Client: The target is a bacterial CARDB domain-containing protein: MASGILGQSAPSASSNTTVYTVPSSILAVVNVMVINRSGSNPVNVRIALSGSSSPSTTEWIEYDVTVPPKGVVERTGMALQAGKRVVVYMSTGDTSVTVTGLEQSA

The starting design is a 63-residue minibinder: SIRRLNAALARFAKEANKSRPPGRQIIFKVDPDLSDATMEKAYAMMAEMFPDDIRDFERWRNQ

Modelled complex:
Amino acid sequence: MASGILGQSAPSASSNTTVYTVPSSILAVVNVMVINRSGSNPVNVRIALSGSSSPSTTEWIEYDVTVPPKGVVERTGMALQAGKRVVVYMSTGDTSVTVTGLEQSA
Amino acid sequence: SIRRLNAALARFAKEANKSRPPGRQIIFKVDPDLSDATMEKAYAMMAEMFPDDIRDFERWRNQ
Repeated sequence: MASGILGQSAPSASSNTTVYTVPSSILAVVNVMVINRSGSNPVNVRIALSGSSSPSTTEWIEYDVTVPPKGVVERTGMALQAGKRVVVYMSTGDTSVTVTGLEQSA
Repeated sequence: SIRRLNAALARFAKEANKSRPPGRQIIFKVDPDLSDATMEKAYAMMAEMFPDDIRDFERWRNQ
């Protein structure tokens, strides 16, 4: 089963982006890292764990946490079933998102 | 139950996060949509990835 980087994206501003979807018949434990590449502009970051590309209100685990220029936010230790997605939203377009983790048969 | 496990994990994470930077925080959450049987496997995977943290969690929980 795969371990390491499971998904990466440089999301567009002001829209939901699915960075990783747990494959069929897989359990995954994931970590999410977001970096702000801007030297001057902060970013507001949302992170959801959802079965949909449009998460419901309860599925956001971070909602507009502010990441300063050149800053980082990392959230670790989320075990997800098949079909669950890591969905992000960024207020600017200057971020990179990496999902790492471990996948095993469910 | 998954609900009880996640409540305990959340309390542990809250305490552990007091000594961590705001940008680098642990969650430790099992997907609430798993079956009870699959929950045990998901927890075992979490323990494989984070053996020291899960050992600390279990010691903290069982005091």

How does it sit?

Consultant: Every structure and binding outcome here comes from computation rather than experiment. Binder residues 23 to 31 run along the target's E74 to A79 strand, pairing through backbone hydrogen bonds. Binder R24 forms a salt bridge with target E74, as do binder D31 and D33 with target K84. The binder's second helix lays M45 and M49 over a hydrophobic patch around target V29 and L102.

Client: Would A13Q/E48R bind the target more weakly than the starting design, or more strongly?

Consultant: Much more weakly, the predictions say. Binder E48 hydrogen-bonds to target Q104, whereas arginine rests against target M1. Backbone bonds to target T76 also disappear, suggesting poorer strand pairing. Position 13 has no steady target contact, but could share the blame.

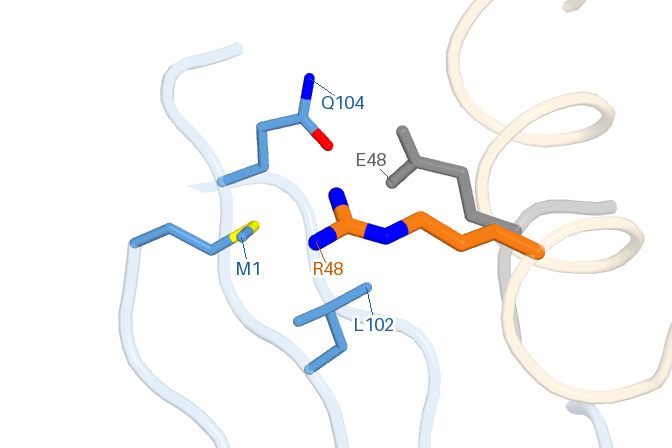
E48R near target M1, L102 and Q104, with the old side chain gray, the new one orange and target residues blue. These views use one predicted model apiece and draw its polar contacts as dashes; the description keeps to bonds found in a majority of the models.

Client: Is the effect of Q25L/I26T on affinity positive, negative or null?

Consultant: Positive, as modelled, making this the best design so far. L25 keeps glutamine's backbone bonds and its contact with target R75. I26 only grazes target T76, while threonine hydrogen-bonds to it. A small, strand-friendly hydroxyl side chain plausibly suits that polar neighbor, though neither substitution is tested alone.

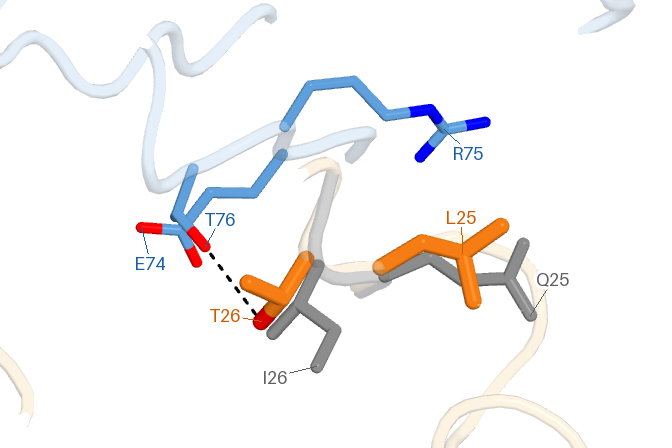
Q25L/I26T with target E74, R75 and T76.

Client: Would R24N/I27A be worth keeping on top of those?

Consultant: No, predicted binding falls sharply. Neutral asparagine loses the salt bridge to target E74, and alanine reaches target M78 but no longer R75. Neighboring hydrogen bonds go too, so these longer side chains may help seat the strand.

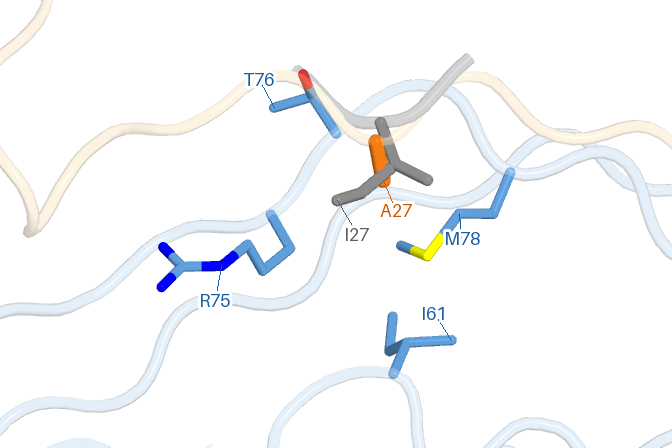
I27A with target I61, R75, T76 and M78.

Client: Would F12H/D56N bind more weakly or more strongly than the best design so far?

Consultant: Far more weakly, in the model. Neither position steadily touches the target, before or after, so contacts don't explain it. The binder's own fold may suffer.

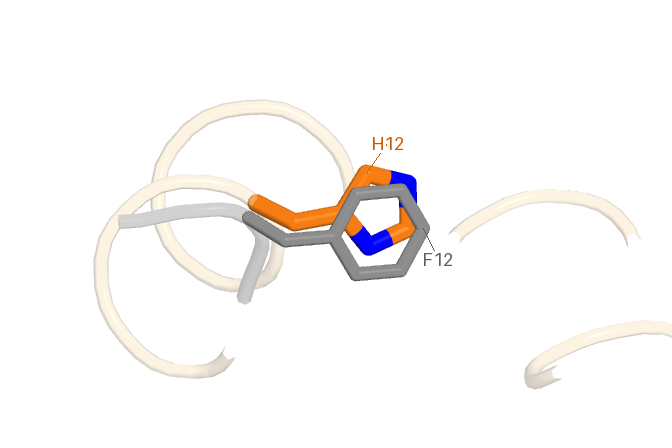
F12H, with no target residue close enough to draw.

Client: What effect does K29R/F50Y have on affinity?

Consultant: Roughly null, as computed, so it isn't kept. R29 makes the same backbone bonds as lysine. Tyrosine gives up F50's contact with target T76 but hydrogen-bonds to target N31 and the G77 backbone. Burying a hydroxyl costs it its bonds to water, which may offset the gain.

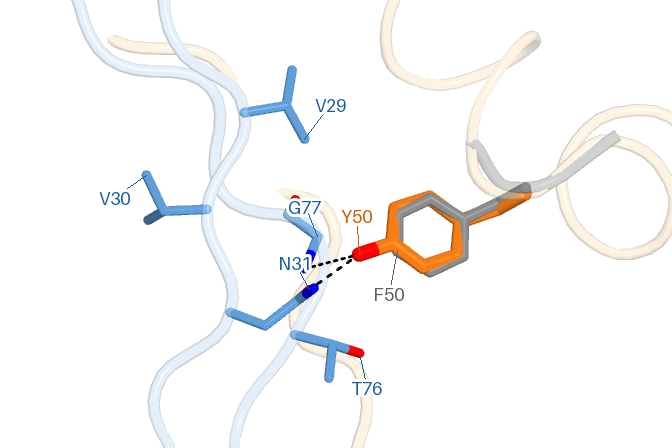
F50Y with target V29, V30, N31, T76 and G77.

Client: Is A8E/K29R worth adopting?

Consultant: No, expected binding declines. Position 29 keeps its backbone bonds to target G77 and A79, and position 8 stays off the interface. The contacts offer no explanation.

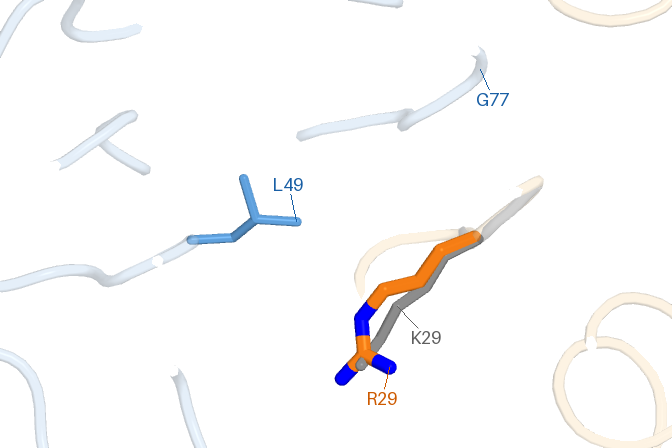
K29R with target L49 and G77.

Client: Weaker or stronger with G23F/R24Y/K29F?

Consultant: Much weaker, by prediction. The new rings find contacts: F23 with target V72, Y24 with E74, and F29 with L49 and M78. But G23's backbone bonds and R24's salt bridge vanish. Glycine may permit a backbone shape that phenylalanine resists.

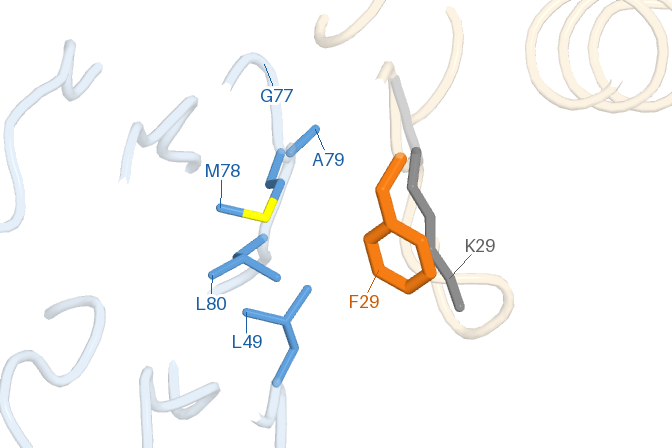
K29F with target L49, G77, M78, A79 and L80.

Client: Is T38Q/D56N/R59E positive, negative or null for affinity?

Consultant: Negative, according to the model. T38 only brushes target L27, and glutamine likewise brushes L27 and A106. Positions 56 and 59 change charge away from the interface. No contact accounts for the decline.

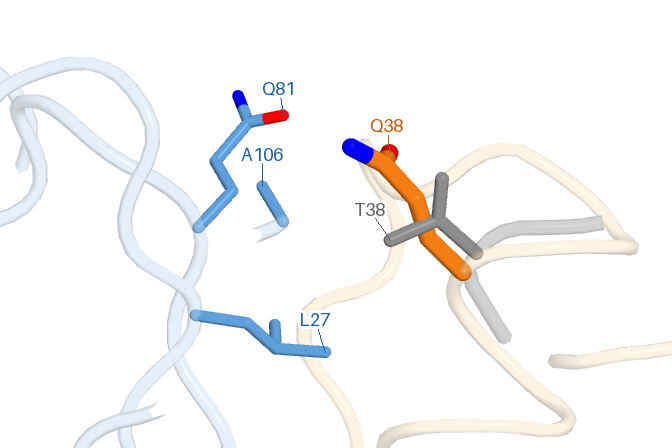
T38Q with target L27, Q81 and A106.

Client: Would R24M/L34F/F50R be worth keeping?

Consultant: No, modelled binding drops steeply. Methionine cannot form R24's salt bridge, and R50 loses the ring's close fit against target T76 and G77. F34 adds target A79 and L80 to leucine's contacts, while binder D31 loses its bond to target Q81, perhaps through crowding.

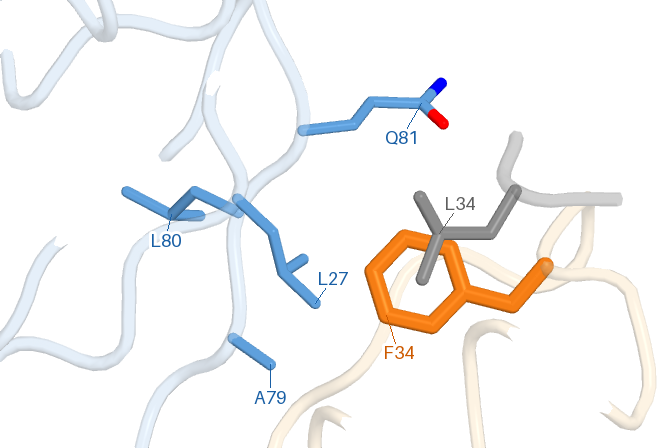
L34F with target L27, A79, L80 and Q81.

Client: Would V30F alone bind more weakly or more strongly?

Consultant: Far more weakly, the computation suggests. The ring lies against target A79, which valine hardly reaches, but binder L34 leaves target L27 and binder E48 loses target Q104. In this sequence, the extra bulk may shift neighboring parts of the binder.

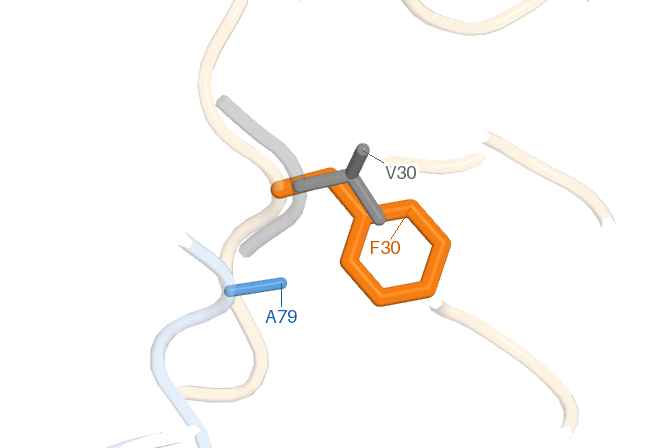
V30F with target A79.

Client: Which way does T26V/M39L/E48L move affinity?

Consultant: Downward, as predicted. Valine matches threonine's shape but lacks the hydroxyl that bonds to target T76. L48 trades the bond to target Q104 for contact with L102, and position 39 stays off the interface. The new nonpolar contacts may not repay the lost hydrogen bonds.

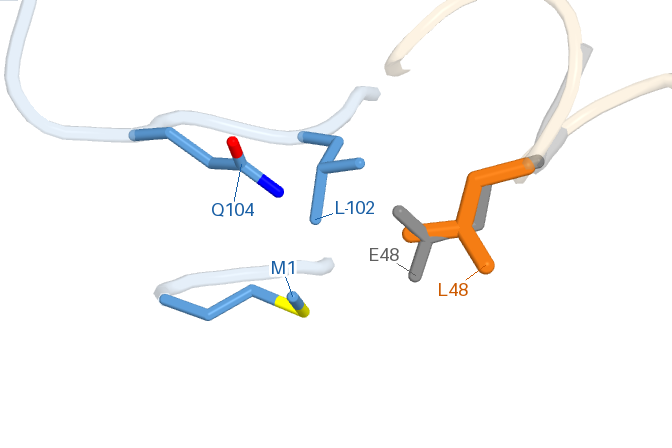
E48L with target M1, L102 and Q104.

Client: Should K29R/V30F/M49Q be adopted?

Consultant: No, computed binding declines. R29 keeps the backbone bonds, and F30 again meets target A79 with the same losses nearby. Q49 retains only target L102, dropping methionine's contacts with V29 and G101. An amide probably suits that greasy patch poorly.

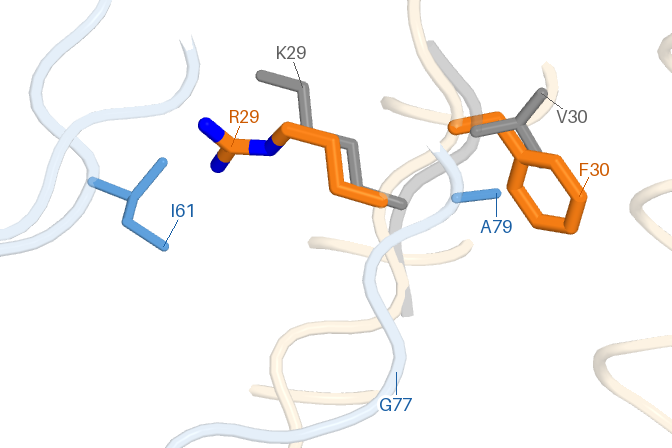
K29R/V30F with target I61, G77 and A79.

Client: Is V30F/E48Q weaker or stronger?

Consultant: Weaker, in the prediction. F30 contacts target A79, while Q48 leans on target L102 instead of bonding to Q104. The drop is smaller than with V30F alone, so glutamine may be no liability here.

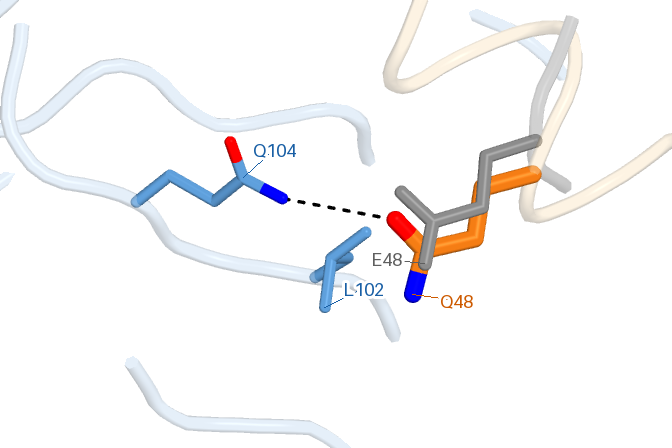
E48Q with target L102 and Q104.

Client: And the effect of P22A/R24Y/F50M on affinity?

Consultant: Strongly negative, as modelled. A22 loses proline's light touch on target R75, and M50 preserves the contacts with target T76 and G77. Y24 lies against target V72 and E74 without a salt bridge. Losing that charge, or proline's stiffness, may be responsible.

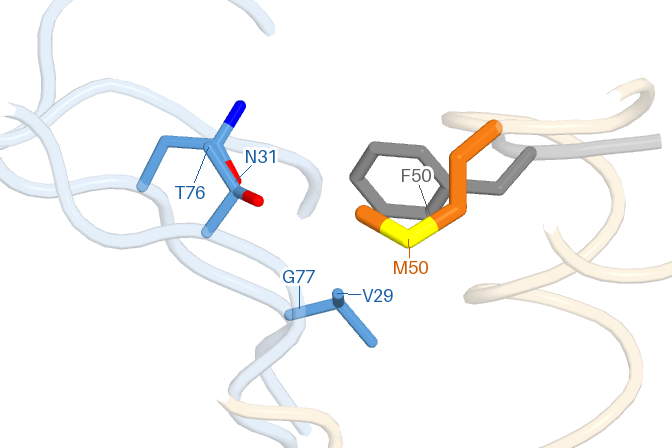
F50M with target V29, N31, T76 and G77.

Client: Would N6V/V30F/M39L be worth keeping?

Consultant: Yes, predicted binding improves, and this becomes the best design so far. F30 meets target A79, binder K29 gains target L49 and I61, and binder L34 stays on target L27, though E48's hydrogen bond goes. Neither position 6 nor 39 steadily contacts the target. Since V30F alone does badly, they may help the binder accommodate the ring.

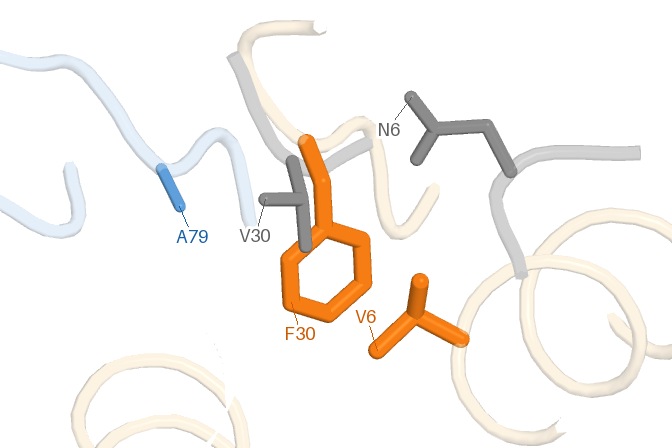
V30F and N6V with target A79.

Client: Would adding M46G weaken or strengthen binding?

Consultant: It is expected to weaken it greatly. M46 nestles among target V29, G77, M78 and A79, whereas glycine hardly reaches V29. Binder G23 and F28 also lose backbone bonds. The substitution probably leaves a cavity and loosens the helix.

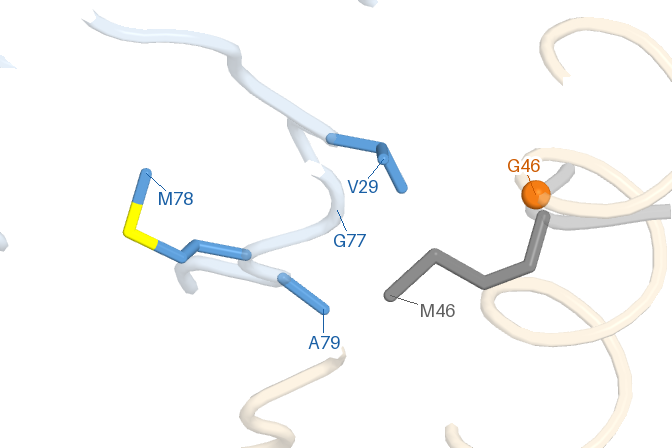
M46G with target V29, G77, M78 and A79.

Client: Is T38Q by itself positive, negative or null?

Consultant: Positive, the model says, so it joins the best design so far. T38 now rests on target L27, while the longer glutamine hydrogen-bonds to target Q81, as does the backbone of binder D33. The earlier design with T38Q lacks these bonds, so the benefit seems to depend on the surrounding sequence.

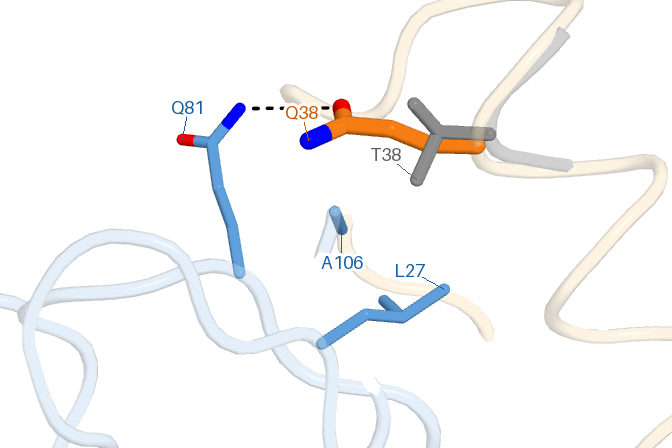
T38Q with target L27, Q81 and A106.

Client: Is T26S/I27V/L34R worth adopting?

Consultant: No, predicted binding falls a long way. Serine keeps the bond to target T76, and valine keeps target M78 and adds R75. Arginine, however, loses leucine's contact with target L27, and binder F30 and D31 lose their hold on target A79. A charge may fit badly in that hydrophobic corner.

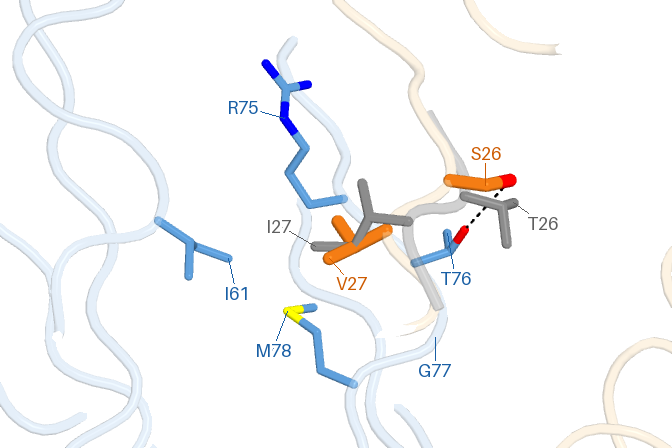
I27V and T26S with target I61, R75, T76, G77 and M78.

Client: Would L34Q/E48W/M49N bind more weakly or more strongly?

Consultant: Much more weakly, as computed. Q34 loses target L27, and binder F30 and D31 again lose target A79. N49 only skims the patch that methionine covers, and W48, like the glutamate here, makes little contact. Polar replacements for both hydrophobic side chains are the likely cause.

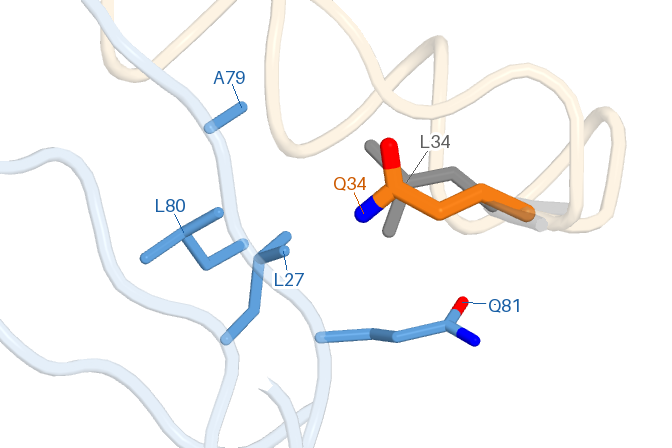
L34Q with target L27, A79, L80 and Q81.

Client: Which design is best overall?

Consultant: The one carrying N6V/Q25L/I26T/V30F/T38Q/M39L. It is predicted to bind far better than the start, with a confidently modelled interface: SIRRLVAALARFAKEANKSRPPGRLTIFKFDPDLSDAQLEKAYAMMAEMFPDDIRDFERWRNQ

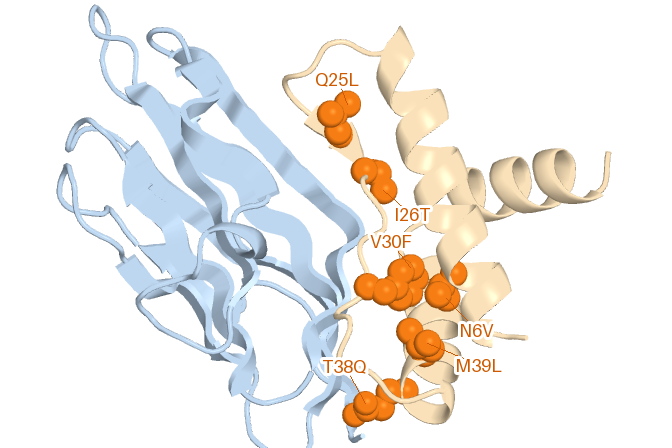
The final complex, target pale blue and binder pale orange, with side chains that differ from the start as orange spheres.

Client: So what does this target want from a binder?

Consultant: The predictions favor backbone pairing along target E74 to A79, with glycine at binder position 23, a hydroxyl at 26 for target T76, and a branched hydrophobic side chain at 27 for target M78. They favor arginine at 24 beside target E74, although its salt bridge isn't always present and it is never replaced alone.

Next to that strand, they favor hydrophobic cover: binder M45, M46 and M49 around target V29, L34 on target L27, and an aromatic ring at 50 against target G77. At the polar edge, binder D31 and D33 pair with target K84, and Q38 bonds to target Q81.

The predictions argue against stripping the side chain from 46, where the evidence is most direct, and against polar residues at 34 or 49. Phenylalanine at 30 is favored only alongside N6V/M39L, so even positions away from the target need care.